# Changing a minibinder against a DUF1905 protein

The target is a DUF1905 domain-containing protein from Bacteroidota.

Target sequence: MTHHFKAKIYKIGINWAVDVPASIVQEMIPEKGYIRIKGQINGFEFIQTLVPVKNAPYRLFVNLIMMKGGKTALGETAAFTIAQNHTIVEQIYPMPAILDQELTKHQLHDQFNLLSASRRKDVFKYLSYLKTEETIKKNIDKLMVQLHNKDKNARIP

Starting binder sequence: GESVPQLLYKGLSRIEDKAEEPSLDYYLQREQIIVYLDAMVENGQSEEELRTYKDEALEYLEKMVQ

Predicted structure:
Amino acid sequence: MTHHFKAKIYKIGINWAVDVPASIVQEMIPEKGYIRIKGQINGFEFIQTLVPVKNAPYRLFVNLIMMKGGKTALGETAAFTIAQNHTIVEQIYPMPAILDQELTKHQLHDQFNLLSASRRKDVFKYLSYLKTEETIKKNIDKLMVQLHNKDKNARIP
Amino acid sequence: GESVPQLLYKGLSRIEDKAEEPSLDYYLQREQIIVYLDAMVENGQSEEELRTYKDEALEYLEKMVQ
């Protein structure tokens, strides 16, 4: 279901955001407090996550790409259309082929899957920033040692 | 050289190595900072702007766990 609202862009900490009306949020189903959405800001398409705020409306963060595409800025009111996005996190950040191959080689897929979804996402994301095969292999080797030792908090860097 | 997103992740590791179970609010801000920095890179912001944001973001997150 698609929802429409207008909201003023404000600064919060080091980022920008808008408040999402409670009437819209209550028609959505949070997963561990988060609500993943897709939508438009002034007709510009985006994917984001609504975040809960203690004793306040859910917050929709607005980044530079969204403001540029929506031709808007801090302090301005923008028009939003949003719908809940039911895509699972693993589909957004797929496992790199080299990591898959190394987990298979070392028979560590089961141990890797014991990590939280957030921890696995961090691994995929960090590997995506690395530019050389040497650096990628170094980090994967570091991860394999931790998984072999059954470290449930294994991570990279 | 390492990219600024790589440096952000190294900073996150240092904070989280010494933090006692960060709050839900910490992880919410952490995620938005990662997404925002990626957007700055895609938008073509200068390396100096990226480093400034990264430093401010890590300082902000570090204060949240103190």

All structures and binding outcomes here are computed predictions rather than measurements.

## 1. P5L and Y53N

Q: Binder P5 rests on target Y129, while binder Y53 touches target I14 and hydrogen-bonds to target N15. Should P5L with Y53N be considered a gain-of-binding variant?

A: No, predicted binding falls far below the starting design's. No reliable complex emerges, so neither change can be singled out.

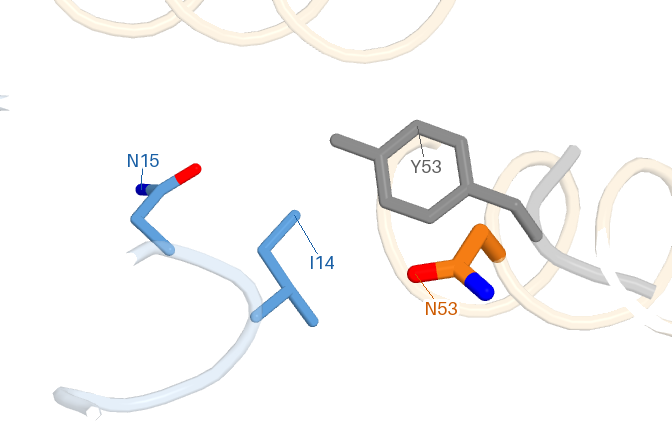
Y53N beside target I14 and N15, with the old side chain gray, the new one orange and target residues blue. Here and below, any dashes link polar atoms that lie close in one sampled model; the text follows the consensus of the predictions, so the two can differ.

## 2. Y36F and D38E

Q: In binder helix 2, Y36 contacts target W16, N63 and L64, while D38 salt-bridges target K125 and hydrogen-bonds to target Y129. Would binding be better or worse after Y36F and D38E?

A: Worse, the model predicts. E38 keeps both polar links but loses packing against target Y129, and F36 loses target L64. Either loss could matter.

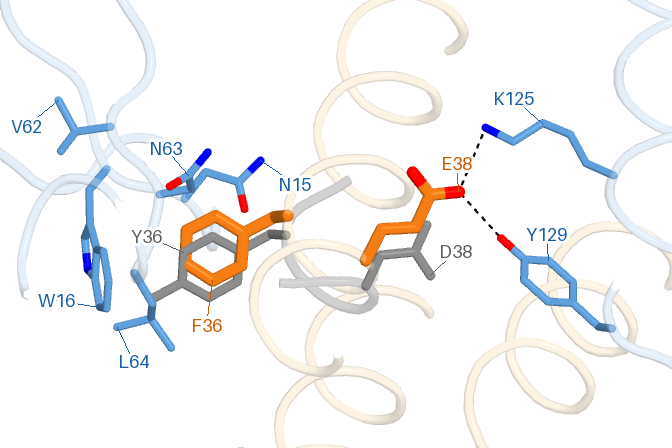
Y36F and D38E with target W16, N63, L64, K125 and Y129.

## 3. N43D

Q: Binder N43 touches target I65 and hydrogen-bonds to target K68. Does N43D tighten or loosen the modelled complex?

A: Neither; it fares about the same and is not kept. A new salt bridge to target K68 may offset lost contact with target I65.

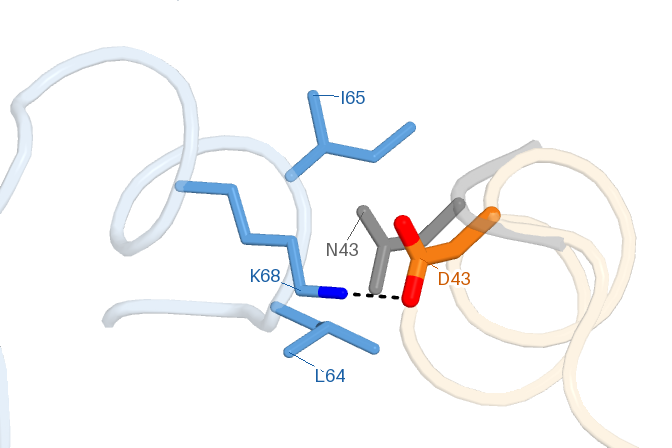
N43D with target L64, I65 and K68.

## 4. Q6Y and E56R

Q: Binder Q6, in helix 1, lies against target Y126, Y129 and L130, while binder E56 grazes target I14. Is the variant with Q6Y and E56R a stronger binder?

A: No, it is predicted to be far weaker, with no dependable placement. Tyrosine may crowd position 6, though E56R could also be responsible.

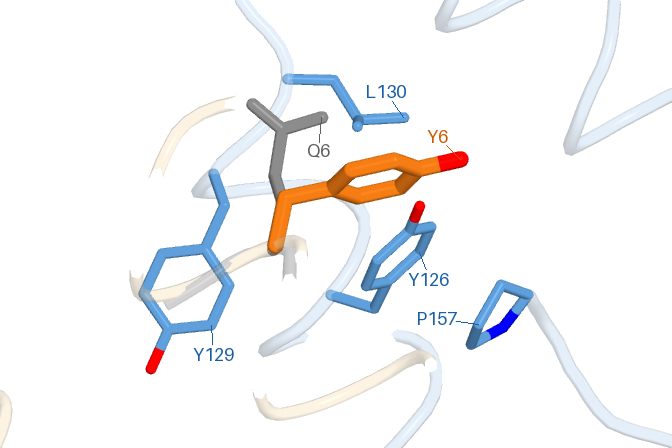
Q6Y laid onto the earlier design's pose, with target Y126, Y129, L130 and P157.

## 5. E56F

Q: Binder E56, in helix 3, only just reaches target I14. Any binding penalty from E56F?

A: Yes, a predicted penalty. The ring hardly meets target I14 either, so it may add hydrophobic surface without burying it.

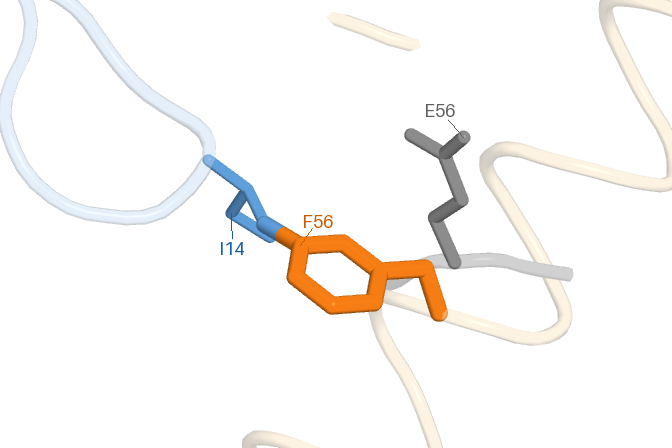
E56F beside target I14.

## 6. E31Q

Q: Binder E31, in helix 2, salt-bridges target K121. Can you tell how binding shifts, if at all, with E31Q?

A: Predicted binding shifts sharply downward, and no convincing complex forms. Glutamine is similar in size but neutral, which suggests that the charge matters.

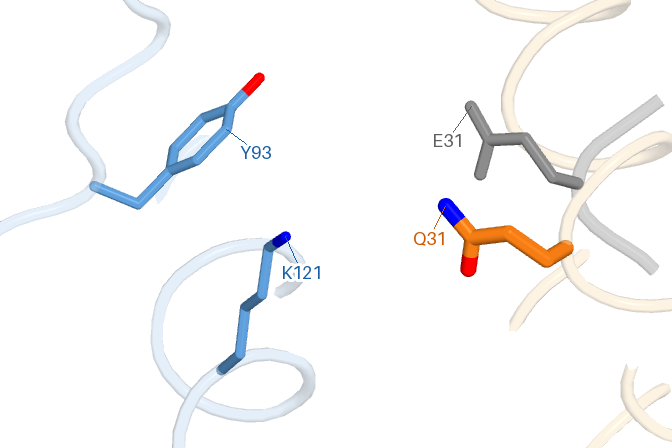
E31Q with target Y93 and K121.

## 7. P5Y

Q: Binder P5 meets target Y129 from early in helix 1. Should P5Y be considered a gain-of-binding variant?

A: No, it loses predicted binding. Y5 still touches target Y129, but binder D38 loses its polar links to target K125 and Y129. The larger ring may disturb their alignment.

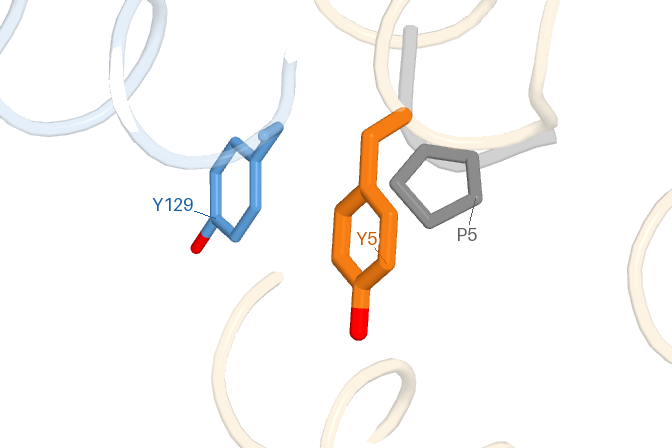
P5Y beside target Y129.

## 8. Q6E, L28F and Q29M

Q: Binder Q6 contacts target Y126, Y129 and L130. In helix 2, L28 contacts target Y34 and V51, and Q29 brushes target N15 and F61. Would binding be better or worse after Q6E, L28F and Q29M?

A: Better in the model, and this variant replaces the start as the running best. E6 keeps the same neighbors, F28 adds target T49 and F61, and M29 settles against target F61. Fuller hydrophobic coverage of these strands probably helps, though no change is isolated.

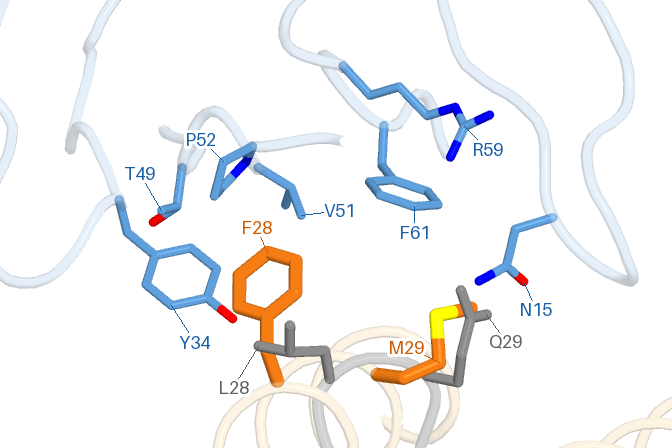
L28F and Q29M with target Y34, T49, V51 and F61.

## 9. S3E and L24Q

Q: Binder loop residue S3 skims target Y129 and K131, while binder L24 leans on target Y34. Do S3E and L24Q tighten or loosen the modelled complex?

A: They loosen it, although E3 salt-bridges target K131 and Q24 hydrogen-bonds to target Y34. These links may not repay the loss of leucine packing and of binder G1's hydrogen bond to target K131.

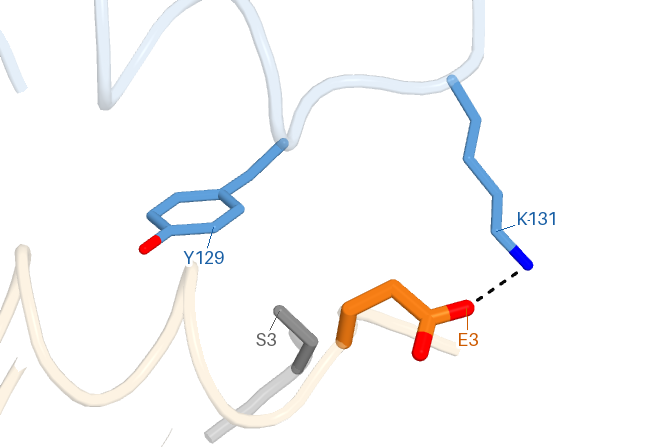
S3E with target Y129 and K131.

## 10. P5F and Y53H

Q: Binder P5 touches target Y129, and binder Y53 engages target I14 and N15. Is the variant with P5F and Y53H a stronger binder?

A: No, it is predicted to be much weaker. Both positions keep their packing, but H53 lacks the hydrogen bond to target N15, and binder Y9 loses one to target D122. Both losses may contribute.

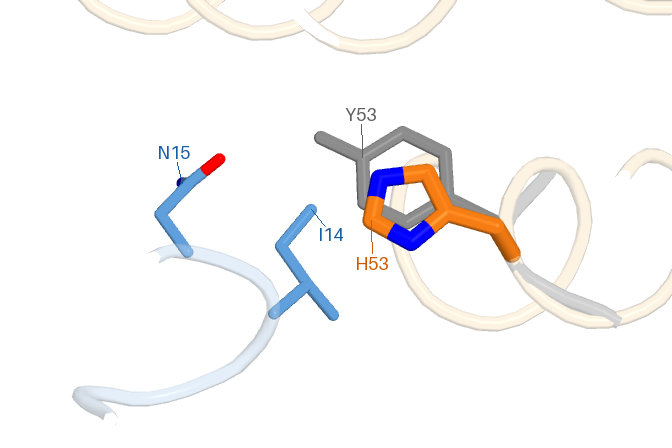
Y53H with target I14 and N15.

## 11. E6D, S13P and D38E

Q: Binder E6 contacts target Y126, Y129 and L130; S13 has a backbone hydrogen bond with target R155; and D38 links to target K125 and Y129. Any binding penalty from E6D, S13P and D38E?

A: Yes, a large predicted penalty, with no trustworthy pose. Proline may disrupt helix 1, although the other changes remain suspects.

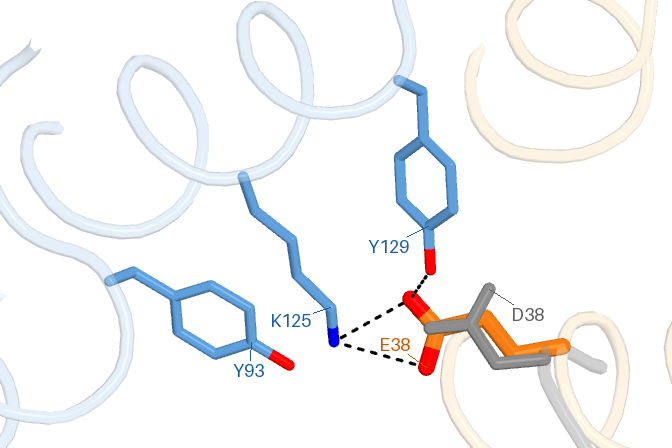
D38E with target Y93, K125 and Y129.

## 12. G1E and E42F

Q: Binder G1 makes a backbone hydrogen bond with target K131, and binder E42 rests against target I65. How does binding shift, if at all, with G1E and E42F?

A: It shifts far downward in the prediction. The binder's placement is too uncertain for contacts to explain why.

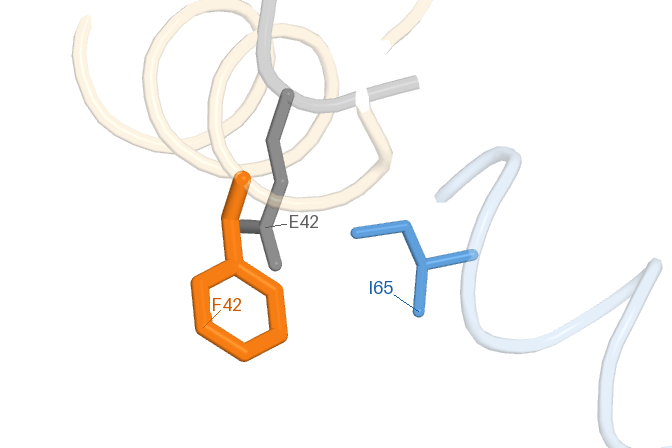
E42F beside target I65.

## 13. E6K, E16F and M40Y

Q: Binder E6 sits against target Y126, Y129 and L130, while E16 grazes target R155 and M40 grazes target L64. Should E6K, E16F and M40Y together count as a gain-of-binding variant?

A: No, predicted binding drops steeply, leaving no credible complex. Charge reversal or the added aromatic bulk could be responsible.

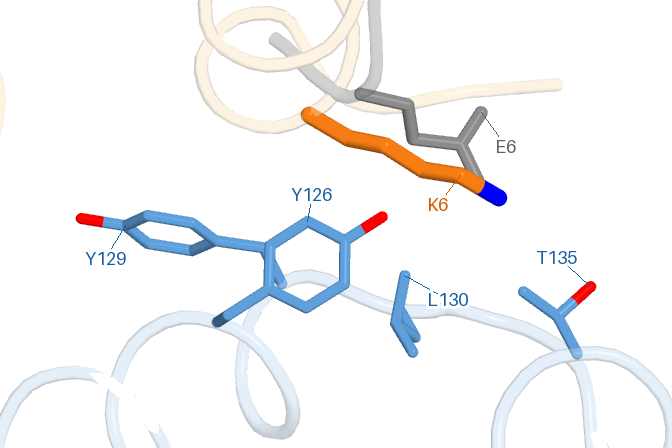
E6K with target Y126, Y129, L130 and T135.

## 14. Y36Q

Q: In the running best, binder Y36 contacts target N15, W16 and N63. Would the binder bind better or worse after Y36Q?

A: Better, by prediction, making this the running best. Q36 keeps target W16 and hydrogen-bonds to the backbone of target L64, which binder A39 and N43 now also touch. The slimmer polar side chain may let helix 2 sit more snugly.

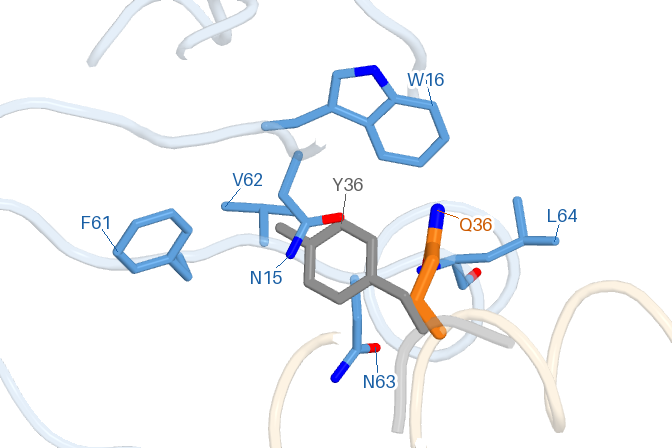
Y36Q with target N15, W16, N63 and L64.

## 15. E6R

Q: Binder E6 lies along target Y126, Y129 and L130. In the computational model, does E6R tighten or loosen the complex?

A: It loosens it. R6 gains a hydrogen bond to target Y126 but loses target Y129. Positive charge may also suit this lysine-rich stretch of the target poorly.

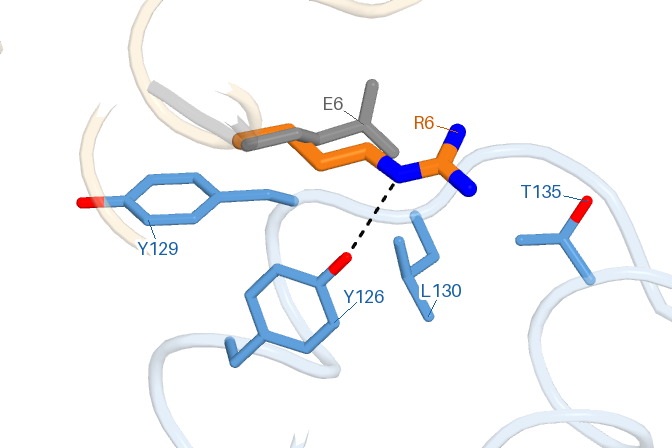
E6R with target Y126, Y129, L130 and T135.

## 16. Q36R, Y53L and A57S

Q: Binder Q36 engages target W16 and L64, Y53 engages target I14 and N15, and A57 brushes target I14. Is the variant with Q36R, Y53L and A57S a stronger binder?

A: No, it is expected to be weaker. R36 hydrogen-bonds to the target backbone at I14 instead of L64, L53 has no lasting contact, and S57 stays marginal. Losing either earlier anchor could explain this.

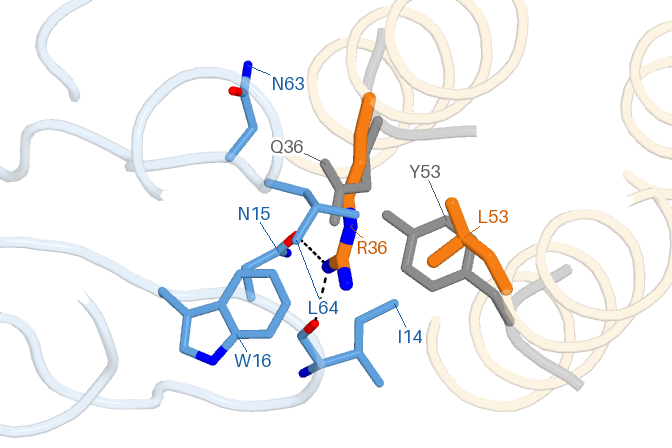
Q36R and Y53L with target I14, N15, W16, N63 and L64.

## 17. F28W and A57L

Q: Binder F28 covers target Y34, T49, V51 and F61, while A57 scarcely reaches target I14. Any binding penalty from F28W and A57L?

A: Yes, a modelled penalty. W28 gains no partners, and L57 meets target I14 while binder Y53 loses it. The added bulk may merely displace useful packing.

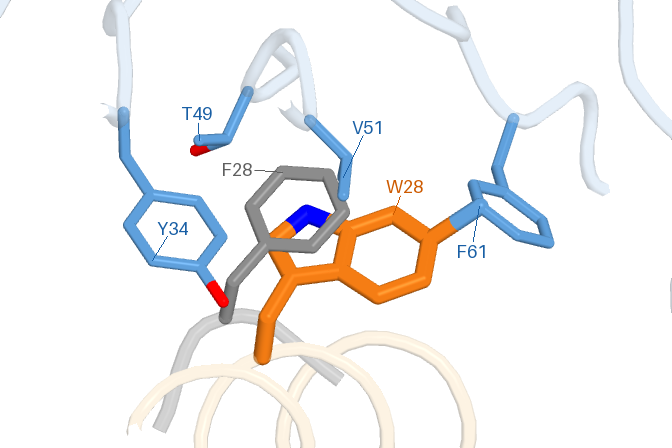
F28W with target Y34, T49, V51 and F61.

## 18. I33A, D38R and Y53F

Q: Binder I33 and Y53 share target I14, Y53 hydrogen-bonds to target N15, and D38 links to target K125 and Y129. How does binding shift with I33A, D38R and Y53F?

A: Predicted binding shifts far downward, without a settled pose. Plausible causes are alanine's smaller surface, arginine's repulsion of target K125 and phenylalanine's missing hydroxyl.

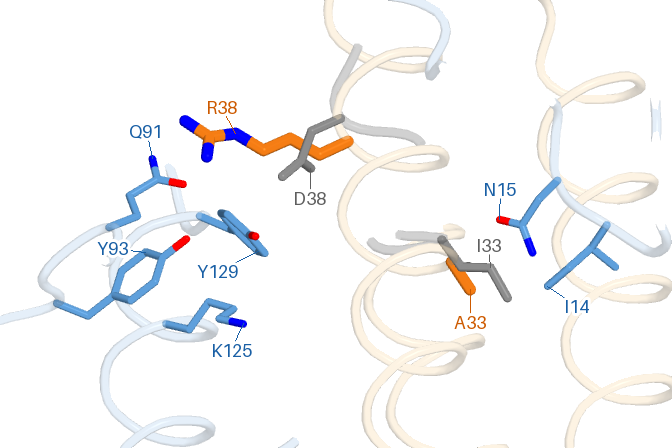
D38R and I33A with target I14, N15, K125 and Y129.

## 19. Y9W and Y60L

Q: Binder Y9, in helix 1, sits among target D122, K125, Y126, Y129 and P157, while Y60, in helix 3, touches target I14. Should Y9W with Y60L be considered a gain-of-binding variant?

A: Yes, it gains predicted binding and becomes the running best. Both positions keep their partners, and W9 adds a hydrogen bond to target Y129. The indole may fill this site better, though L60 may also contribute.

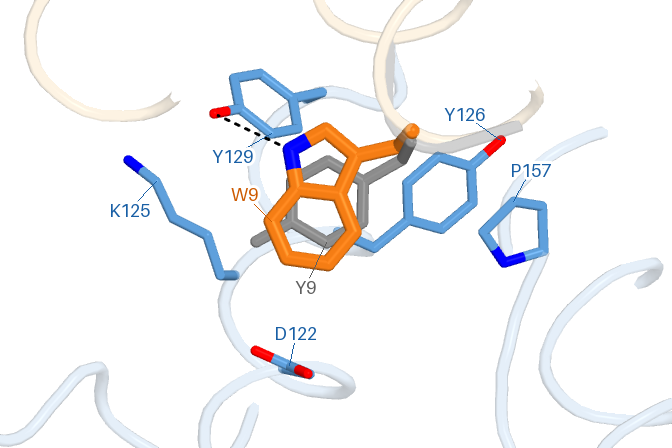
Y9W with target D122, K125, Y126, Y129 and P157.

## What the target wants

The overall best carries Q6E, Y9W, L28F, Q29M, Y36Q and Y60L, and is predicted to bind far better than the start.

Final binder sequence: GESVPELLWKGLSRIEDKAEEPSLDYYFMREQIIVQLDAMVENGQSEEELRTYKDEALELLEKMVQ

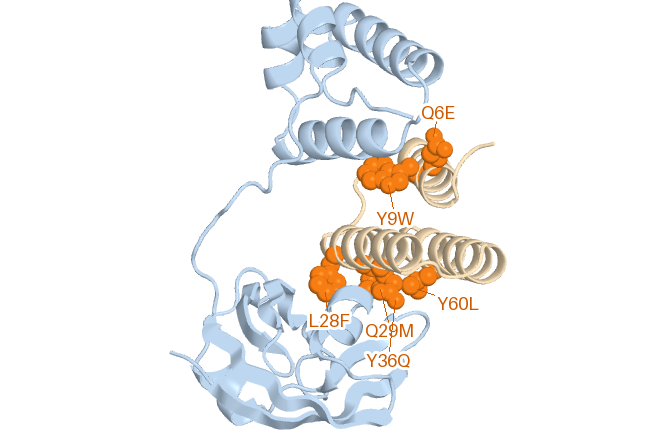
The final complex, with the target pale blue, the binder pale orange and changed side chains as orange spheres.

The predictions favor a large aromatic at binder position 9, against the target helix bearing Y126 and Y129, and hydrophobic F28 and M29 over target F61, although these arrive in combined changes. Binder Q36, which hydrogen-bonds to the backbone of target L64, has support from a single change.

They also favor keeping binder E31 and D38 acidic near target K121 and K125, and keeping binder Y53, whose ring and hydroxyl suit target I14 and N15. The evidence is most direct for E31.

On the binder, the predictions disfavor an aromatic at position 5, positive charge at 6 and phenylalanine at 56. A new salt bridge or hydrogen bond does not ensure better predicted binding, particularly when it costs existing packing.